# Side-chain swaps in an antibody Fv modeled against bacterial Protein ApaG

Target, Protein ApaG (residues unprefixed): MHTTDSQPSARPDTPPDIEVIAVPTFLAQHSDVTQNRFVFAYSITLHNRGHEAARLLERHWIITHADGQTEVVRGPGVVGEQPLLEPGASYTYSSGAVIPTPVGTMHGDYLFVRANGERFTVPIPSFTLSIPRVLH

Starting Fv (heavy chain H: and light chain L:, each numbered sequentially): VH: QVHLEESGGGLVKPGGSLRLSCVASGFTIDDYEMSWIRQAPGKGLEWLSYINGALGLKSNADSMKGRFTISRDNARSSLYLQVHSLRVEDTAVYYCARGPPAQLGLGGPLDHWGQGTLVTVSS VL: QSALTQPPSASGTPGQRVTISCSGSSSNLRIIQIHWYQQLPGTAPKLLIYSDSSRPSGVPDRFSGSRSGTSASLAISGLRSEDEADYYCAAWEVGELSYVFGTGTKVTVL

A model of the two together, with the target as the first chain:
Amino acid sequence: MHTTDSQPSARPDTPPDIEVIAVPTFLAQHSDVTQNRFVFAYSITLHNRGHEAARLLERHWIITHADGQTEVVRGPGVVGEQPLLEPGASYTYSSGAVIPTPVGTMHGDYLFVRANGERFTVPIPSFTLSIPRVLH
Amino acid sequence: QVHLEESGGGLVKPGGSLRLSCVASGFTIDDYEMSWIRQAPGKGLEWLSYINGALGLKSNADSMKGRFTISRDNARSSLYLQVHSLRVEDTAVYYCARGPPAQLGLGGPLDHWGQGTLVTVSS
Amino acid sequence: QSALTQPPSASGTPGQRVTISCSGSSSNLRIIQIHWYQQLPGTAPKLLIYSDSSRPSGVPDRFSGSRSGTSASLAISGLRSEDEADYYCAAWEVGELSYVFGTGTKVTVL
Repeated sequence: MHTTDSQPSARPDTPPDIEVIAVPTFLAQHSDVTQNRFVFAYSITLHNRGHEAARLLERHWIITHADGQTEVVRGPGVVGEQPLLEPGASYTYSSGAVIPTPVGTMHGDYLFVRANGERFTVPIPSFTLSIPRVLH
Repeated sequence: QVHLEESGGGLVKPGGSLRLSCVASGFTIDDYEMSWIRQAPGKGLEWLSYINGALGLKSNADSMKGRFTISRDNARSSLYLQVHSLRVEDTAVYYCARGPPAQLGLGGPLDHWGQGTLVTVSS
Repeated sequence: QSALTQPPSASGTPGQRVTISCSGSSSNLRIIQIHWYQQLPGTAPKLLIYSDSSRPSGVPDRFSGSRSGTSASLAISGLRSEDEADYYCAAWEVGELSYVFGTGTKVTVL
């Protein structure tokens, strides 16, 4: 098989070249519970742990609502940019999601390219969108 | 080629109303976040309002809630700011500005600005 | 509303390096990126630096930006008379869905 020896399937103990950290925030002031409208912001930090520069080309998000419905968002870059991550560099951006349920999840991947034209994907670990719980 | 042009400013009495307009060319206005910013004479920049059509979001500065309403008309490639109950302190140059693509992020640099329209509130 | 605080003025002679600080004033402020705008006298603001340190096309490399936490800095090396302007930092406040401009710095070339 043409790349199997040098690029095995993802393994749990293999550190990713690009680390992805997601931090969601519920925006209560901009939500409307009576209309089933729940607004979240999320920040994403991309940190290049590798030894080579990589440019972000595309993002792919899968957003799942608590009722099981999904939304797919795909597009070039982030925040209108395709940042180049030098070794050791970090890039942070924010975005938002509006979902009809008080809980949901997000996951997906980013597509990157190296200077030699090699393309690779970086998985985005699943994270939860949730309103704060209040015990009565 | 991206261009923004504000209009609708002028002299108005306290308590009056105006609708400010911003015509966009060189891009599809619905694809971007859009903001209004003002600058009183001799003062700094003050962000007023923002719209993201892709997420169905609008937000206003706390001091402007209830008096200012942002909207847009994609068919006319136009952004609007409806201003009510004007006060002398609202005297300023009002700018529209383009933010990042609406589906790609929330908030970000304002990469294109209009030249502004002057609102003077005077009794 | 959270403020980004800048010195009210800065000055230098031609060829010198001038730096402008930008500091968040609230412990709850969530600053993701800092942007910088230049406003020449009588004109609209223009994007000068975005995402902490990136330059738009057409901005000379003698302008540079950096950020550490809620503090950021704009540097102008090789100061020129045409750099005499007002400079504003700005950030998106994620928790409030609002844009915050700094207090502004007038740069004077002596």

All structures and binding effects are computed estimates, and none has been tested experimentally.

## Variant 1

The swaps are H:L55Y, H:L104V, L:I32L and L:V94Y. In the starting baseline, H:L55 (CDR-H2) rests on G96 and V98, and H:L104 (CDR-H3) on R59 and V79. L:I32 (CDR-L1) covers T92 to S94, and L:V94 (CDR-L3) meets S94.

The variant is far less likely to bind, by the model. It yields no reliable pose, so the cost of reshaping these four hydrophobic contacts cannot be apportioned.

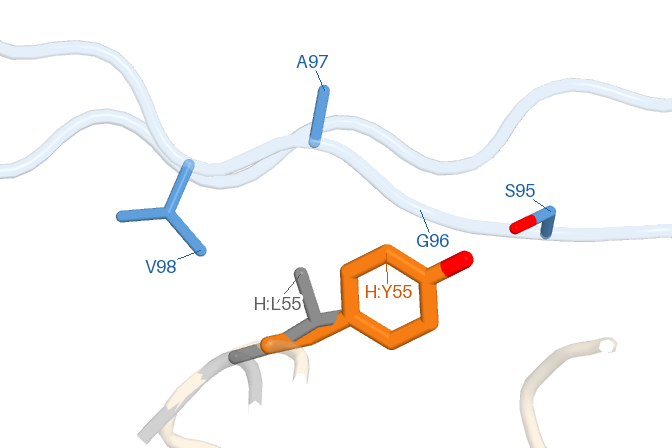
H:L55Y overlaid on the baseline pose near G96 and V98, with the old side chain gray, the new one orange and target residues blue. These views use one predicted model apiece and draw its polar contacts as dashes; some don't hold up in repeat predictions, and the text doesn't count them.

## Variant 2

This variant combines H:G105S, L:I32T, L:S54R and L:G95Y. H:G105 grazes V79, S94 and S95, L:G95 grazes L27 and Q29, and L:S54 (CDR-L2) has no lasting contact. L:I32 covers T92 to S94.

It is predicted to bind more tightly and becomes the baseline. L:Y95 lies against T25 and L27, with backbone hydrogen bonds to Q29 and H30. L:R54 reaches Y91 and bonds to the L84 backbone, while the H:S105 backbone bonds to S95. Larger side chains at underused positions may together outweigh the contacts lost at L:T32.

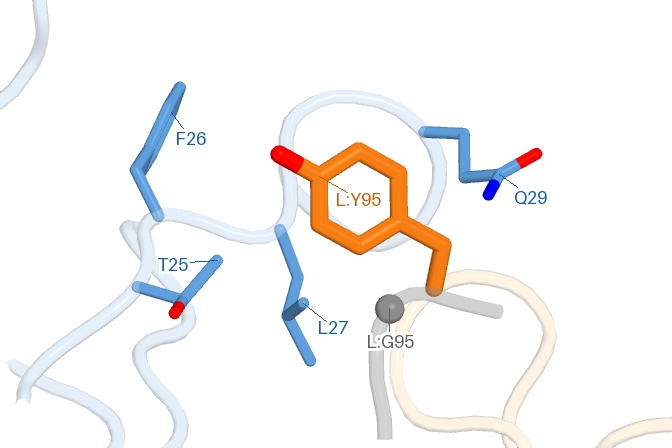
L:G95Y beside T25, L27 and Q29.

## Variant 3

The swaps are H:P100G, L:R54S, L:E93D and L:E96D. H:P100 touches V79, and L:R54 engages L84 and Y91. L:E96 only brushes Q29 and H30, and L:E93 has no stable contact.

The set is predicted to be neutral and is not kept. H:G100 and L:S54 retain only faint contacts, and the shorter acids change little. The arginine therefore seems dispensable here, although a new hydrogen bond from L:S51 to Y91 may compensate.

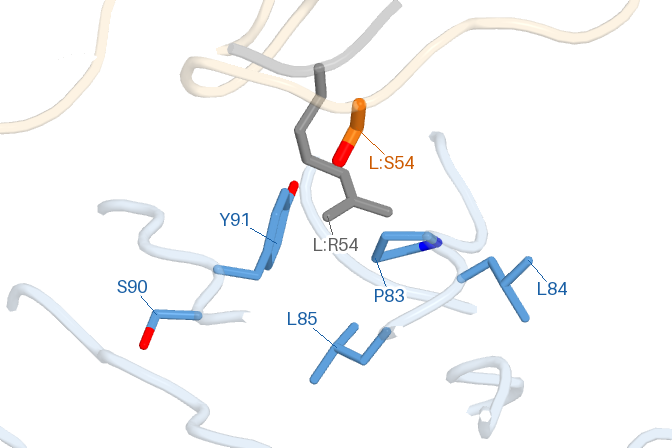
L:R54S near P83, L84 and Y91.

## Variant 4

Here H:G56D and H:S105E accompany L:T32V and L:L97V. The backbones of H:G56 and H:S105 bond to R37 and S95, respectively. L:L97 leans on L27 and H30, while L:T32 has no regular partner.

The variant ranks far lower. H:D56 and H:E105 form salt bridges with R37 and R59, but the pose shifts, L:V97 loses L27 and H:L55 loses G96. The charge pairs, which carry a cost in shed water, apparently fail to repay the disturbed packing.

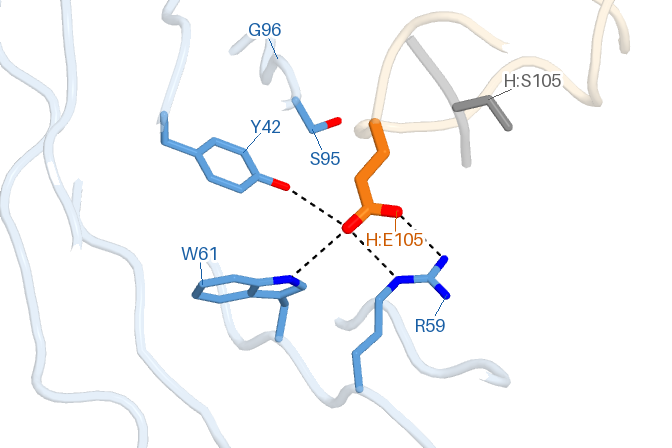
H:S105E near Y42, R59 and W61, with the old binder overlaid on the new pose.

## Variant 5

The swaps are H:L57V, H:L104G and L:Q33N. H:L57 contacts V39, and L:Q33 contacts T92. H:L104 lies against R59, V73 and G75, with backbone bonds to R59 and S95.

This is a better predicted binder and becomes the baseline. H:G104 keeps only the S95 bond, and H:V57 makes little contact. L:N33 bonds to the T92 backbone, and neighboring L:T32 settles onto T92 and Y93. Smaller side chains may let CDR-L1 seat more closely on this strand, though no swap is isolated.

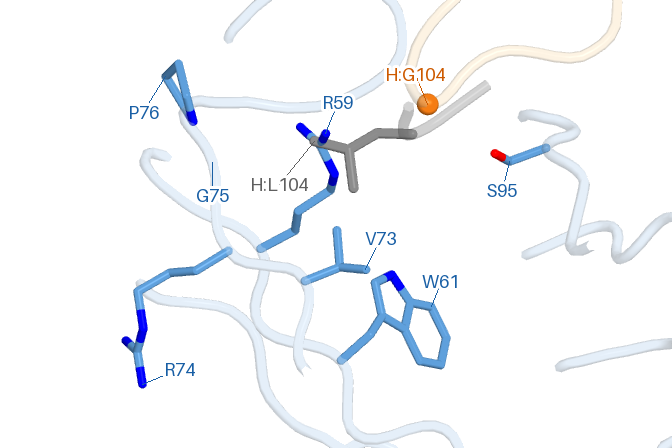
H:L104G near R59, V73, G75 and S95.

## Variant 6

This variant carries H:Q103R, H:G104L and L:E96D. H:Q103 skims R59, the H:G104 backbone bonds to S95, and L:E96 brushes Q29 and H30.

Predicted binding is much weaker. H:R103 forms a salt bridge with E71 and H:L104 regains R59, but L:T32 loses Y93. Since L:E96D was part of a neutral set earlier, the added bulk in CDR-H3 is the likelier cause.

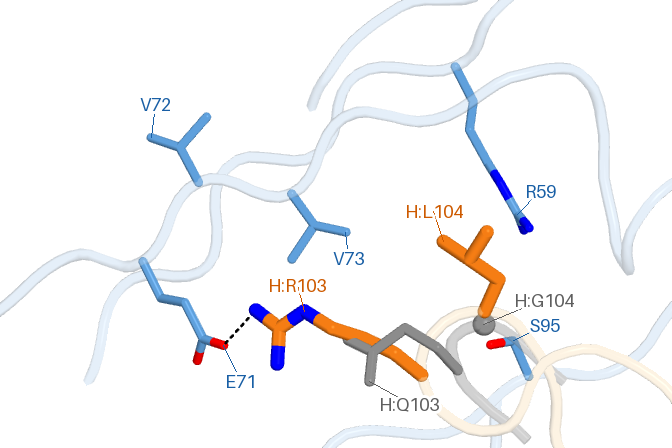
H:G104L and H:Q103R near R59, E71 and V73.

## Variant 7

The swaps are H:L55K, H:L106E, L:R30Y and L:L97I. H:L55 covers G96 to V98. H:L106 sits on A41, S95 and G96 and pairs its backbone with that of S94. L:R30 grazes T25, and L:L97 meets L27 and H30.

The combination is predicted to be strongly deleterious, and no dependable pose emerges. Placing charges where two leucines cover an uncharged surface is a plausible cause.

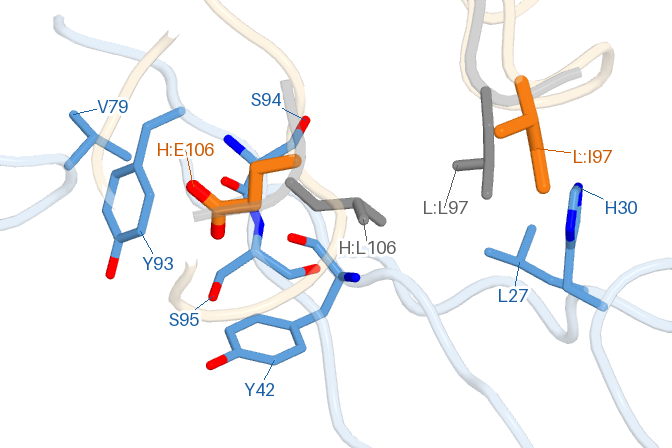
H:L106E and L:L97I overlaid on the baseline pose near L27, H30, S94 and S95.

## Variant 8

H:G104L appears with H:S105A and L:Y95N. H:G104 bonds to S95, H:S105 lightly touches V79 and S94 to G96, and L:Y95 rests on T25.

The variant ranks lower. H:L104 contacts R59 without the S95 bond, H:A105 meets V79, and L:N95 only skims T25. Losing that bond or the aromatic contact could explain the decline. Both variants that restore leucine at H:104 fall below the baseline.

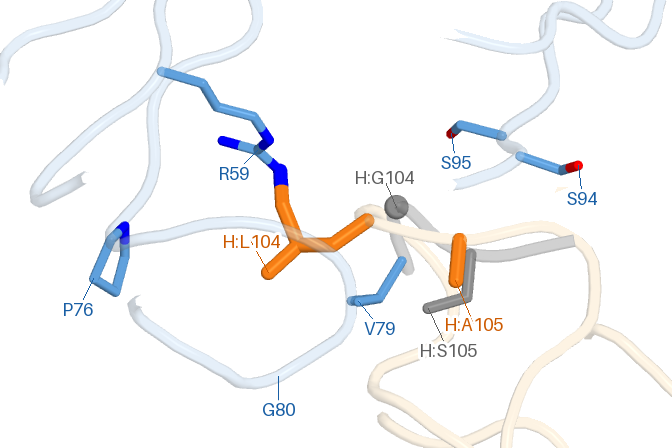
H:G104L and H:S105A near R59, V79 and S95.

## Variant 9

The swaps are H:S59G, L:R30V and L:N33P. H:S59 and L:R30 have marginal contacts with H30 and T25, respectively, while L:N33 bonds to the T92 backbone.

By the model, binding becomes much less likely. L:P33 touches T92 but cannot donate a hydrogen bond, and L:T32 loses both T92 and Y93. Proline probably disturbs the fit of CDR-L1, though the other swaps may contribute.

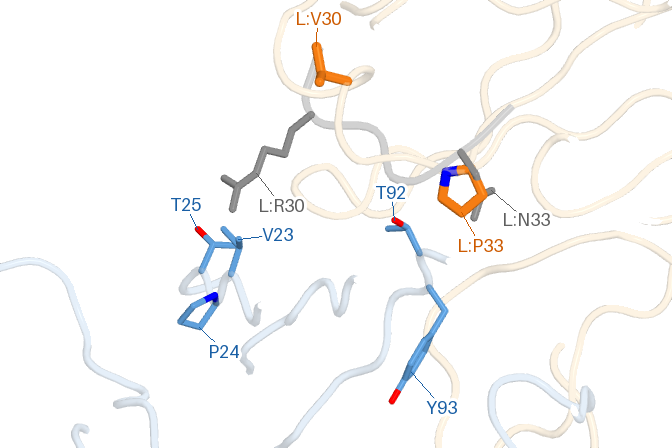
L:N33P and L:R30V near T25, T92 and Y93.

## Variant 10

This set comprises H:Q103S, H:L106S, L:E96D and L:L97Q. H:L106 lies on A41, S95 and G96, and L:L97 on L27 and H30. H:Q103 and L:E96 make only glancing contacts.

The result is a much poorer predicted binder, with no trustworthy pose. Replacing two interface leucines with polar residues probably removes needed hydrophobic packing.

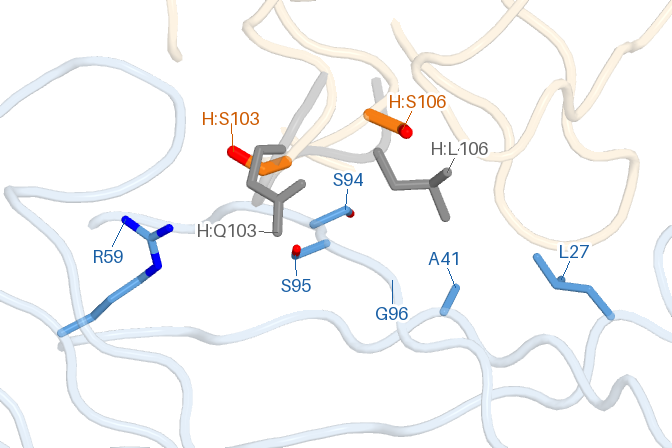
H:L106S and H:Q103S overlaid on the baseline pose near A41, R59 and S94 to G96.

## Variant 11

The swaps are H:L55T, H:G56P, H:G107F and L:T32V. H:L55 covers G96 to V98 and, like H:G56, bonds to R37 through its backbone. H:G107 grazes S94, and L:T32 contacts T92 and Y93.

The variant ranks far lower and adopts a different pose. H:T55 and H:P56 lose steady contact with the target, while H:F107 and L:V32 land on H30 and V39. The CDR-H2 swaps may release an anchor, or the phenylalanine may not fit the original arrangement.

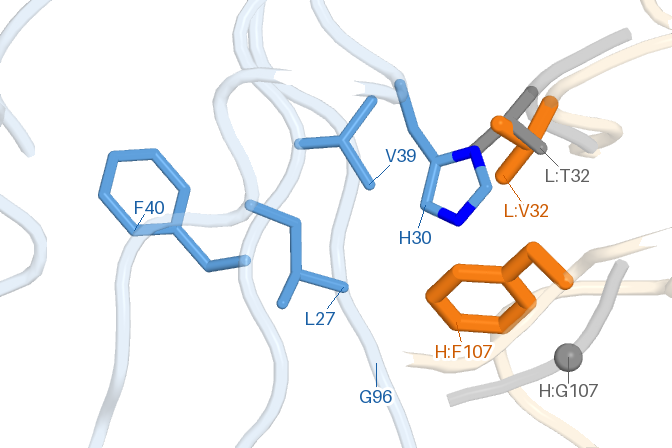
L:T32V and H:G107F near L27, H30 and V39, with the old binder overlaid on the new pose.

## Variant 12

H:L55F and H:L106I are combined with L:Y50G. The two leucines share the surface around G96, with H:L106 also reaching A41. The framework residue L:Y50 lies against E81 and hydrogen-bonds to it.

The model predicts much weaker binding. H:F55 preserves the leucine's contacts, but H:I106 loses A41, L:G50 no longer holds E81, and L:T32 leaves T92 and Y93. Losing the tyrosine is a likely cost, and isoleucine's branching near the backbone may fit poorly.

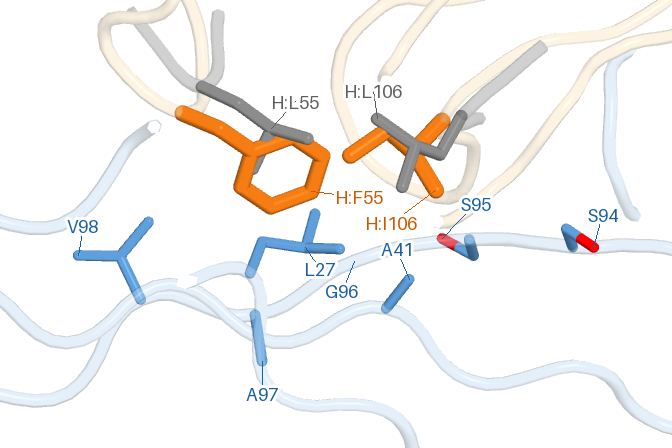
H:L106I and H:L55F near A41 and S94 to V98.

## Variant 13

The swaps are H:L55P, H:S59E, H:G104S and L:T32S. H:L55 engages R37 and G96 to V98, and H:S59 brushes H30. H:G104 bonds to S95, and L:T32 touches T92 and Y93.

The variant is far less likely to bind, by the model, and its placement is uncertain. Proline may distort the CDR-H2 backbone beside R37, but without a pose this remains conjecture.

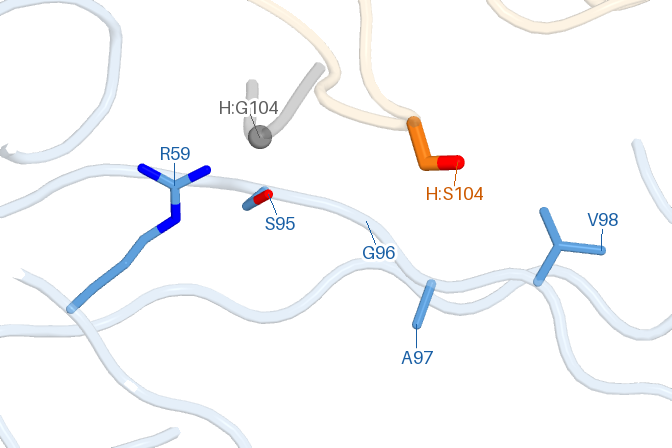
H:G104S overlaid on the baseline pose near R59, S95 and G96.

## Variant 14

This variant introduces H:S59T, H:P100M and L:Y50K. H:S59 and H:P100 only skim H30 and V79, respectively, while L:Y50 has both packing and a hydrogen bond with E81.

It is a poorer predicted binder. H:T59 and H:M100 make fuller contacts, but L:K50 touches E81 without bonding to it. L:R54 trades its L84 bond for a salt bridge with E81, and L:T32 loses its contacts. Positive charge alone seems not to replace the tyrosine.

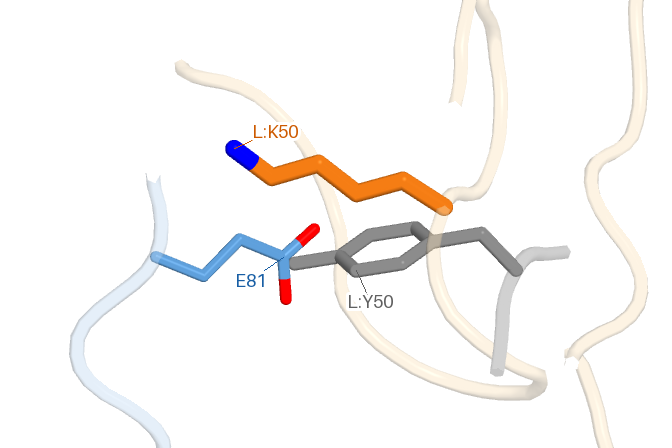
L:Y50K beside E81.

## Variant 15

The swaps are H:G104P, H:S105L, L:Y50N and L:E96D. H:G104 bonds to S95, and H:S105 lightly touches V79 and S94 to G96. L:Y50 holds E81, and L:E96 brushes Q29 and H30.

Together they are predicted to be strongly deleterious. The pose shifts, taking H:P104 to V73 and H:L105 to A97, while H:L106 loses A41. L:N50 no longer holds E81, which now lies near the like-charged L:D52. A stiffer, bulkier CDR-H3 and this repulsion could both contribute.

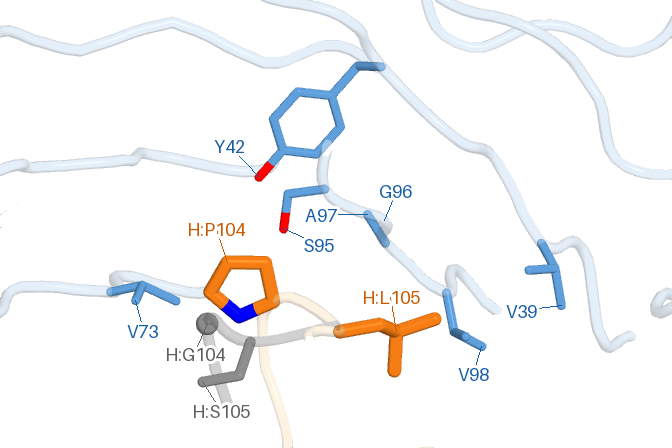
H:S105L and H:G104P near V73, S95 and A97, with the old binder overlaid on the new pose.

## Variant 16

The swaps are H:S105F, H:L106V and L:R54K. H:S105 skims V79 and S94 to G96. H:L106 sits on A41, S95 and G96 and pairs with the S94 backbone. L:R54 engages L84 and Y91.

The variant ranks far lower. In a shifted pose, H:F105 occupies V39, G96 and V98, H:V106 moves to V79, and L:K54 only grazes E81. H:L55 loses G96 and its R37 bond, suggesting that the phenylalanine competes for its site.

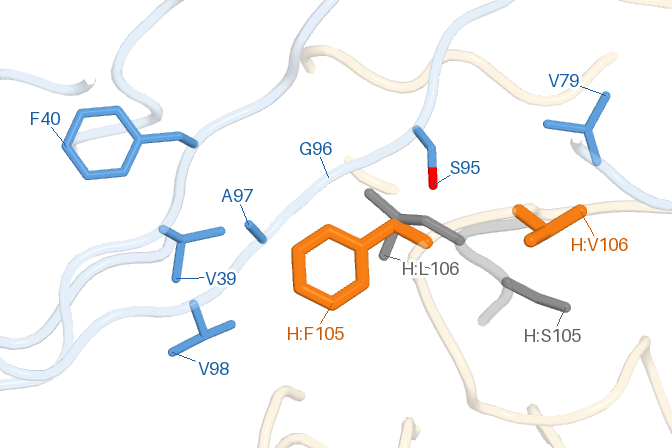
H:S105F and H:L106V near V39, V79, G96 and V98, with the old binder overlaid on the new pose.

## The best design and what the predictions favor

Variant 5 is the best design and ranks higher than the start, with moderate confidence in its modeled interface. It carries H:L57V, H:L104G, H:G105S, L:I32T, L:Q33N, L:S54R and L:G95Y.

Final Fv: VH: QVHLEESGGGLVKPGGSLRLSCVASGFTIDDYEMSWIRQAPGKGLEWLSYINGALGVKSNADSMKGRFTISRDNARSSLYLQVHSLRVEDTAVYYCARGPPAQGSLGGPLDHWGQGTLVTVSS VL: QSALTQPPSASGTPGQRVTISCSGSSSNLRITNIHWYQQLPGTAPKLLIYSDSRRPSGVPDRFSGSRSGTSASLAISGLRSEDEADYYCAAWEVYELSYVFGTGTKVTVL

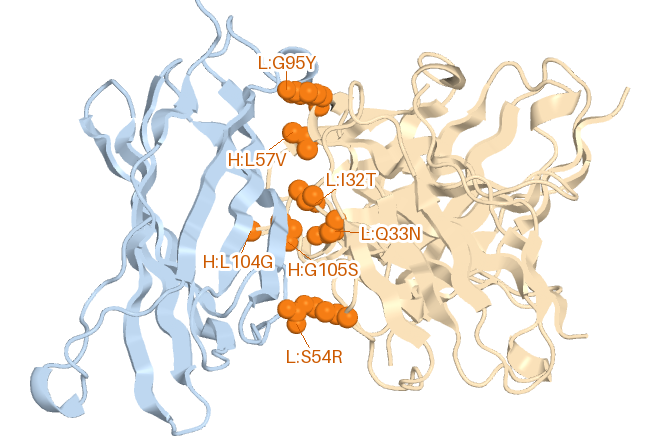
The final complex, with the target pale blue, the binder pale orange and side chains that differ from the start as orange spheres.

Because swaps always come in groups, preferences at single positions are inferences. The predictions favor a binder that follows the target strand from T92 to V98. Leucines at H:55 and H:106 cover the small residues around G96, and every variant replacing either ranks far lower, even with another hydrophobic residue. Backbone hydrogen bonds join H:L55 and H:G56 to R37, H:G104 to S95, and H:L106 to S94.

The predictions also favor glycine at H:104, serine at H:105, and the compact polar pair L:T32 and L:N33 against T92 and Y93. At the edges, they favor tyrosine at L:50 for E81, tyrosine at L:95 for T25, and leucine at L:97 for L27 and H30. L:R54 appears optional.

The changes to avoid are polar or charged replacements for the interface leucines, bulk at H:104 or H:105, and prolines at hydrogen-bonding positions. Salt bridges to R37, R59, E71 or E81 arise only in lower-ranked variants, so the model appears to favor close fit and backbone bonding over added charge pairs.